The target is the ATP synthase epsilon chain from an unclassified Leptospira.

Target sequence: MSEATNVKTLKLSILSPERNLFTGEASSVIVPGEVGSFGIYPNHAPLIASMDVGIIQIRLLDGETIKMVVDGGFVEVKNGYVNILADSADTIDTIDAKVVEAKLAEISKEPASSHKVKEIKKAKTRILLKQN

Starting nanobody, numbered sequentially along the chain like the target: EVQLAESGGGLVEPGGSLRLSCAASGRISDDTVMGWGRQAPGKQRELVATIFASGFLYYVDSVKGRFTISRDNAKNTVYLQMNSLKPEDTAVYYCNAYEIRRGGQAEPSWGQGTQVTVSS

All structures and binding effects here are computed, not measured, and would need confirming by experiment.

Problem: Does S54T, in the binder's CDR2, render it less effective at binding the target?

Solution: No, it is predicted to be more effective. S54 hydrogen-bonds to target E76 and N83 and rests against Y81. Threonine keeps all of this and also touches target K78, probably because it retains the hydroxyl while adding a methyl group for packing. Elsewhere, binder D31 settles against target Y81, while binder F56 loses touch with target F74 and binder R102 loses its salt bridge to target E25. S54T enters the working design.

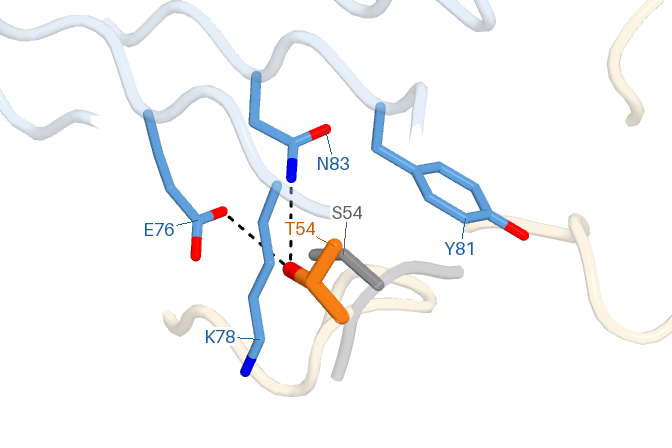
S54T near target E76, K78, Y81 and N83, with the old side chain gray, the new one orange and target residues blue. Each close-up shows one of several predicted models, with close polar atoms joined by dashes; some don't hold up in repeat predictions, and the text doesn't count them.

Problem: Could I100Y, in CDR3, give the binder a tighter hold on the target?

Solution: Yes, a tighter hold is predicted. I100 lies against target K11, G24 and E25. Tyrosine gives up E25 but keeps the others, extends to L12, T23 and Y81, and hydrogen-bonds to S13. The larger ring seems to cover more of these strands, outweighing the packing that binder D31 loses on target K11. I100Y is carried forward.

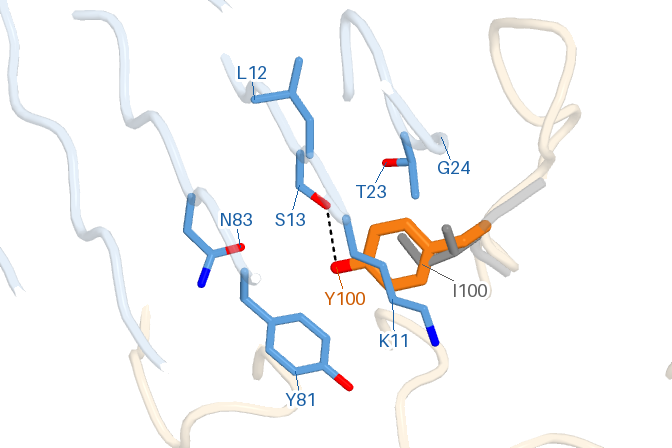
I100Y among target K11, L12, S13, T23, G24 and Y81.

Problem: Is the Y98T+Q105N variant, with both edits in CDR3, expected to keep, gain or lose binding?

Solution: It is likely to gain binding. Y98 touches target N20 and T23, whereas the smaller threonine reaches only T23. Q105 packs against target F22 and hydrogen-bonds to the backbone of L21; asparagine does the same and also bonds to the backbone of T23. Binder framework residue L47 gains packing on target P17, and binder Y100 loses its bond to target S13. Shorter side chains may let the loop sit more snugly along this strand, but neither edit is tested alone, so neither can take the credit. Both join the working design.

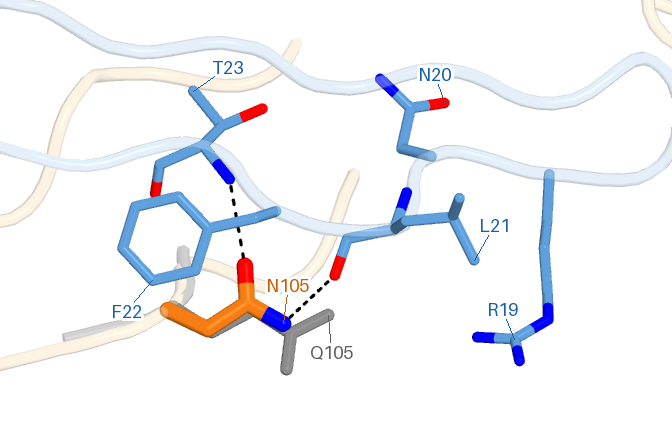
Q105N beside target N20, L21, F22 and T23.

Problem: Does F56R, in CDR2, make the binder less effective?

Solution: No, it is predicted to be about equally effective. F56 lies on target E76, N83 and L85. Arginine trades N83 for F74 and forms a salt bridge with E76. Its long chain and flat guanidinium group can plausibly stand in for a ring, but the added charge pair brings no net benefit, perhaps because both partners must shed water to meet. The working design keeps F56.

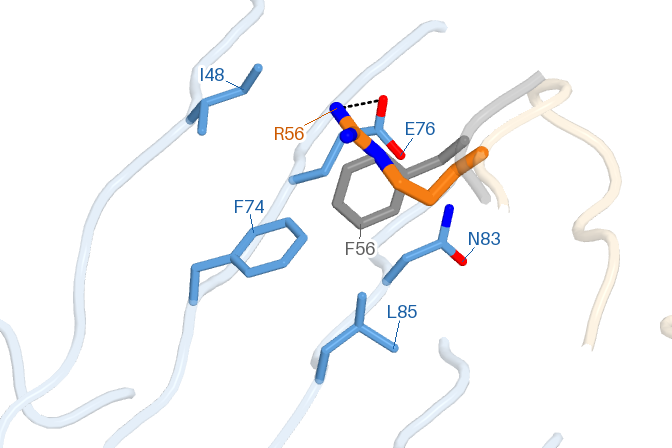
F56R near target F74, E76, N83 and L85.

Problem: Could V33S+N105W, in CDR1 and CDR3 respectively, tighten the binder's hold?

Solution: No, a far looser hold is predicted. In the working design, V33 only grazes target S13 and T23, while N105 bonds to the backbone of target L21 and T23 and packs against F22. The variant yields no reliable bound structure, so its contacts cannot be read. Tryptophan may be too bulky beside that strand, or serine may remove support that valine gives the binder's own loops. The two effects cannot be separated, and both edits are dropped.

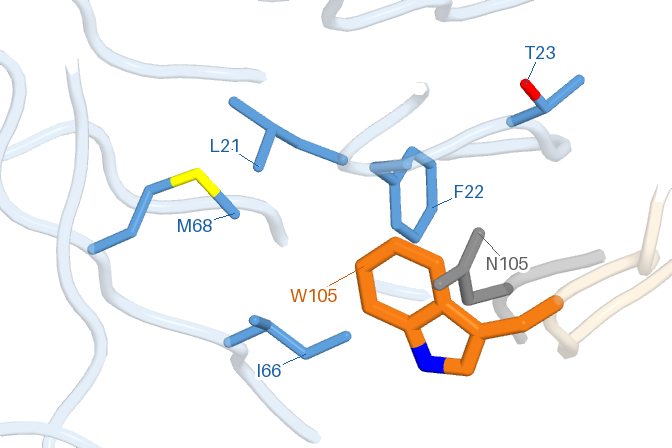
N105W shown with target L21, F22, T23, I66 and M68.

Problem: Should we expect the CDR3 edit N105D to keep, gain or lose binding?

Solution: It is likely to keep it. Aspartate has nearly the shape of asparagine, and it preserves the packing on target F22 and the hydrogen bond to the T23 backbone. The bond to the L21 backbone disappears, as fits a side chain that can accept hydrogen bonds but no longer donate them. That bond appears dispensable. N105 stays.

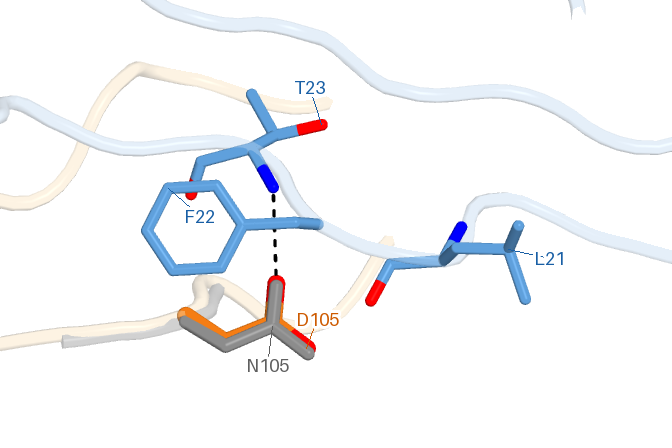
N105D beside target L21, F22 and T23.

Problem: Does L57Y, in CDR2, leave the binder less effective against the target?

Solution: No, it is modelled as about equally effective. Leucine hardly reaches target L85, and tyrosine does no more. Binder T54 picks up packing on target E76, without a noticeable effect. Neighbouring side chains on a strand point in opposite directions, so position 57 probably faces away from the surface that position 56 covers. The edit is not kept.

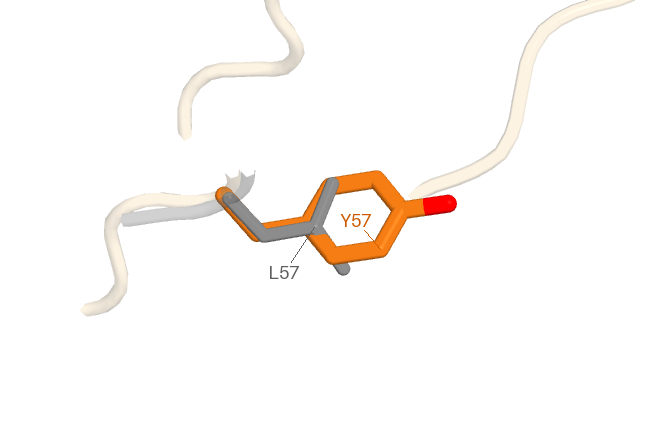
L57Y, with no target residue close enough to be drawn.

Problem: Could N105K, in CDR3, give the binder a firmer grip?

Solution: No, the predicted grip stays similar. Lysine gives up asparagine's hydrogen bonds to the backbone of target L21 and T23, and instead lies against L21 and F22. Meanwhile binder T54 touches target E76, and binder Y100 regains its bond to target S13. These gains may offset the loss, or the backbone bonds may simply be worth little. Asparagine, aspartate and lysine fare alike despite their different charges, and all of them touch F22. The working design retains N105.

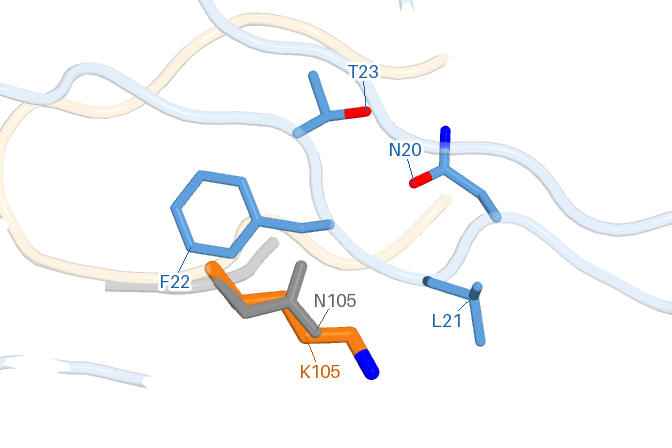
N105K next to target N20, L21, F22 and T23.

Problem: Is D31Q+F52R, which alters CDR1 and CDR2, expected to keep, gain or lose binding?

Solution: It is likely to lose a great deal of binding. D31 forms a salt bridge with target K11, and both hydrogen-bonds to and packs against Y81. F52 sits over target S13, L15, N83 and L85. After the edits, no bound arrangement is predicted with confidence. Glutamine removes the charge that pairs with K11, and arginine would bring a charge onto a patch with exposed leucines. Either could be costly, and this variant cannot tell us which. Neither is kept.

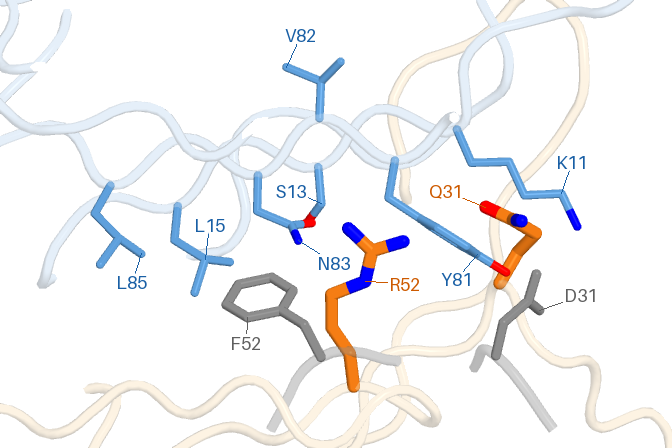
D31Q+F52R laid onto the working design's pose, near target K11, S13, L15, Y81, N83 and L85.

Problem: Does T98G+Y100P, both in CDR3, render the binder less effective?

Solution: Yes, it is predicted to be far less effective. Glycine all but loses threonine's contact with target T23. Proline still touches target K11, T23 and G24, but cannot reach L12 and Y81 as tyrosine does. Binder R102 also loses its salt bridge to target E25, and binder N105 its bond to the target L21 backbone, although binder D31 regains packing on target K11. Besides covering less surface, a flexible glycine and a rigid proline may together reshape the loop. The blame cannot be divided, and the working design stands.

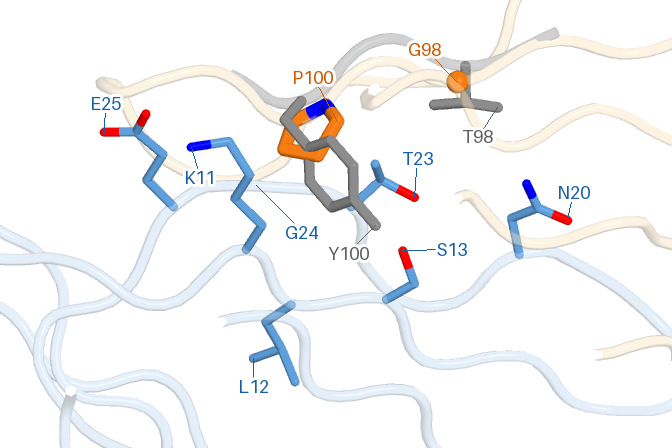
T98G+Y100P near target K11, L12, T23, G24 and E25.

Problem: Could R101M, in CDR3, strengthen the binder's hold on the target?

Solution: No, the computed hold stays similar. R101 meets target E25 through a hydrogen bond between their backbones, and methionine makes the same bond. Since the main chain provides the contact, the side chain and its charge appear to matter little. R101 remains.

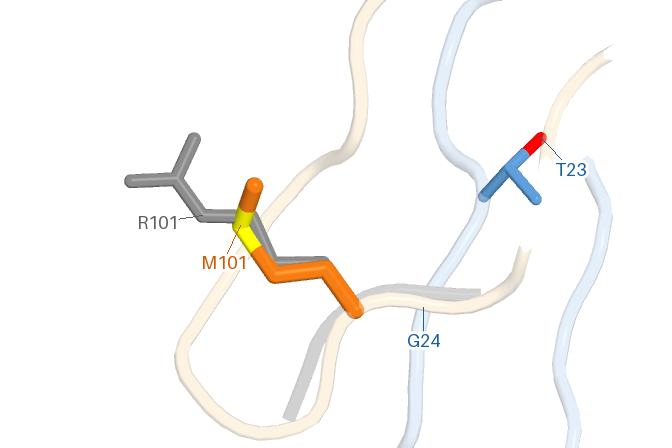
R101M near target T23 and G24.

Problem: Would R102G, also in CDR3, be expected to keep, gain or lose binding?

Solution: It is likely to keep it. R102 packs against target E25 and L61 and forms a salt bridge with E25. Glycine abandons all this and only brushes E25. The arginine's contacts therefore seem to be worth little, perhaps because they lie at the rim, where water competes for the charges. With nothing gained, the working design keeps R102.

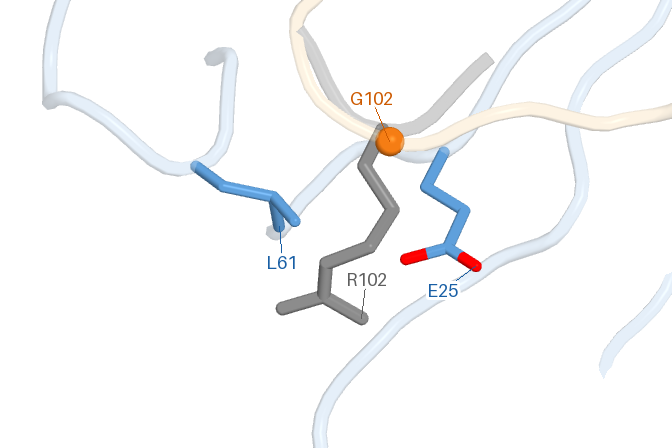
R102G beside target E25 and L61.

Problem: Does reversing that charge with R102E make the binder less effective?

Solution: No, it is predicted to be about as effective. Glutamate still packs against target E25 and L61, but a pair of nearby negative charges replaces the salt bridge. Binder T54 gains contact with target E76, while binder N105 loses its bond to the target L21 backbone. Positive, negative and absent side chains all perform similarly, which suggests that this position contributes little. The edit is set aside.

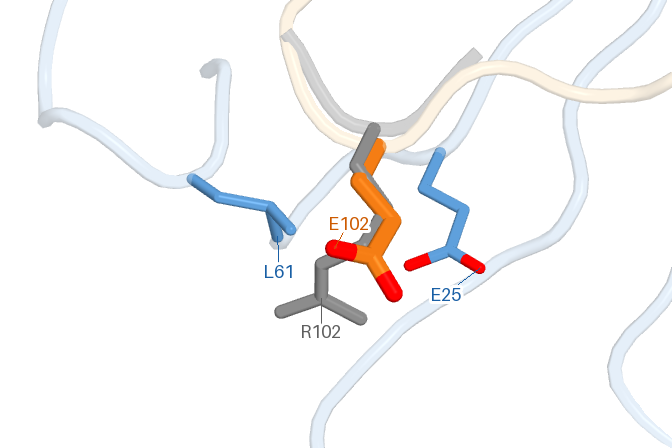
R102E beside target E25 and L61.

Problem: Could F56W, in CDR2, give the binder a tighter hold?

Solution: Yes, the modelled hold is tighter. Tryptophan keeps phenylalanine's contacts with target E76, N83 and L85 and extends to F74. Binder T54 also packs on target E76, but it does so in variants that bring no improvement too. The likelier explanation is the broad indole ring, which spans this whole patch, whereas phenylalanine and arginine each miss a part. F56W enters the working design.

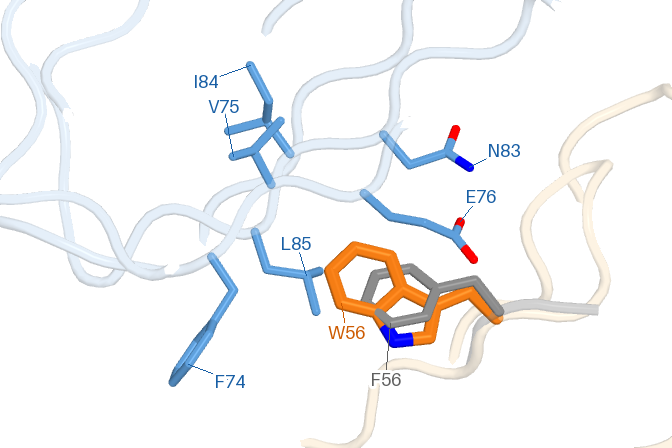
F56W over target F74, E76, N83 and L85.

Problem: Is W56K, at the same CDR2 position, expected to keep, gain or lose binding?

Solution: It is likely to lose binding. Of the target residues under tryptophan, lysine touches only E76, leaving F74, N83 and L85 behind. Despite its positive charge, it forms no salt bridge. Arginine, which matches phenylalanine, still covers F74 and L85, so the results at this position seem to follow coverage more than charge. W56 stays.

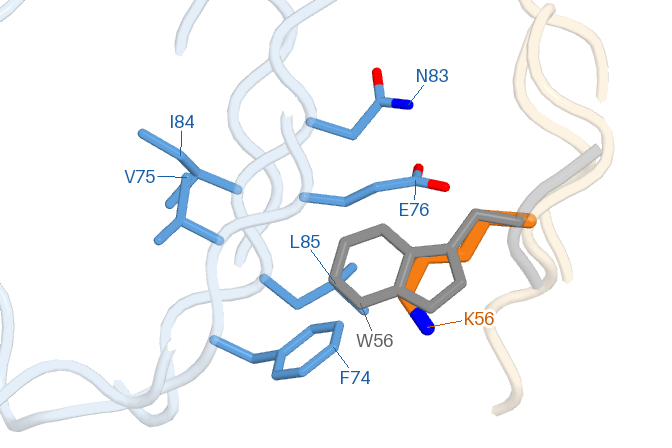
W56K near target F74, E76, N83 and L85.

Problem: Does L57M, in CDR2, render the binder less effective?

Solution: No, it is predicted to be about equally effective. Methionine, like leucine and tyrosine, makes only glancing contact with target L85, which again suggests that this side chain lies outside the main interface. L57 is retained.

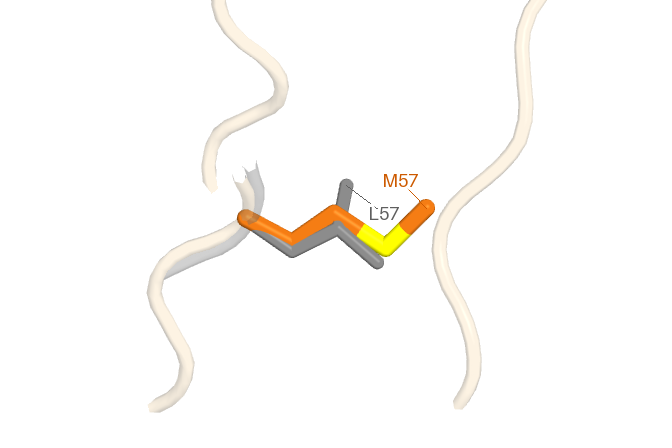
L57M, with no target residue near enough to be shown.

The best design overall carries S54T+F56W+Y98T+I100Y+Q105N. It is predicted to bind far better than the starting nanobody, and its interface is modelled with confidence.

Final sequence: EVQLAESGGGLVEPGGSLRLSCAASGRISDDTVMGWGRQAPGKQRELVATIFATGWLYYVDSVKGRFTISRDNAKNTVYLQMNSLKPEDTAVYYCNATEYRRGGNAEPSWGQGTQVTVSS

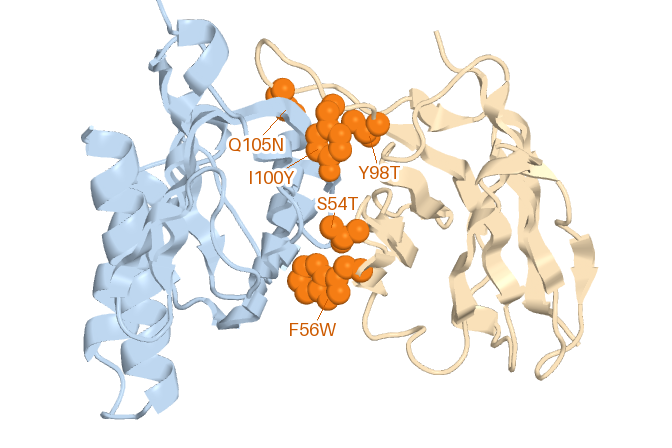
The final complex, with the target pale blue, the binder pale orange and the side chains that differ from the start as orange spheres.

The predictions favor a binder that covers the target's strands with broad aromatic side chains. The clearest cases are tryptophan at binder position 56, over target F74, E76, N83 and L85, and tyrosine at 100, reaching from target K11 and L12 to T23, G24 and Y81. At binder position 54 they favor threonine, which combines hydrogen bonds to target E76 and N83 with packing on K78 and Y81.

Binder F52, Y58, T50 and L47 gather around target L15, and binder D31 pairs with target K11 and Y81. These look worth preserving, though none is tested alone. In CDR3, the compact pair T98 and N105 is favored along target L21 to T23, with aspartate or lysine also tolerated at 105. Binder R101 and A106 make backbone bonds to target E25 and T23 respectively. The side chains at binder positions 57, 101 and 102 accept every substitution tried and offer no predicted gain.

The predictions argue against trading the ring at 56 for lysine, and against the combinations V33S+N105W, D31Q+F52R and T98G+Y100P. They also give little reason to chase salt bridges to target E25 or E76: on this surface, close packing over the strands appears to count for more.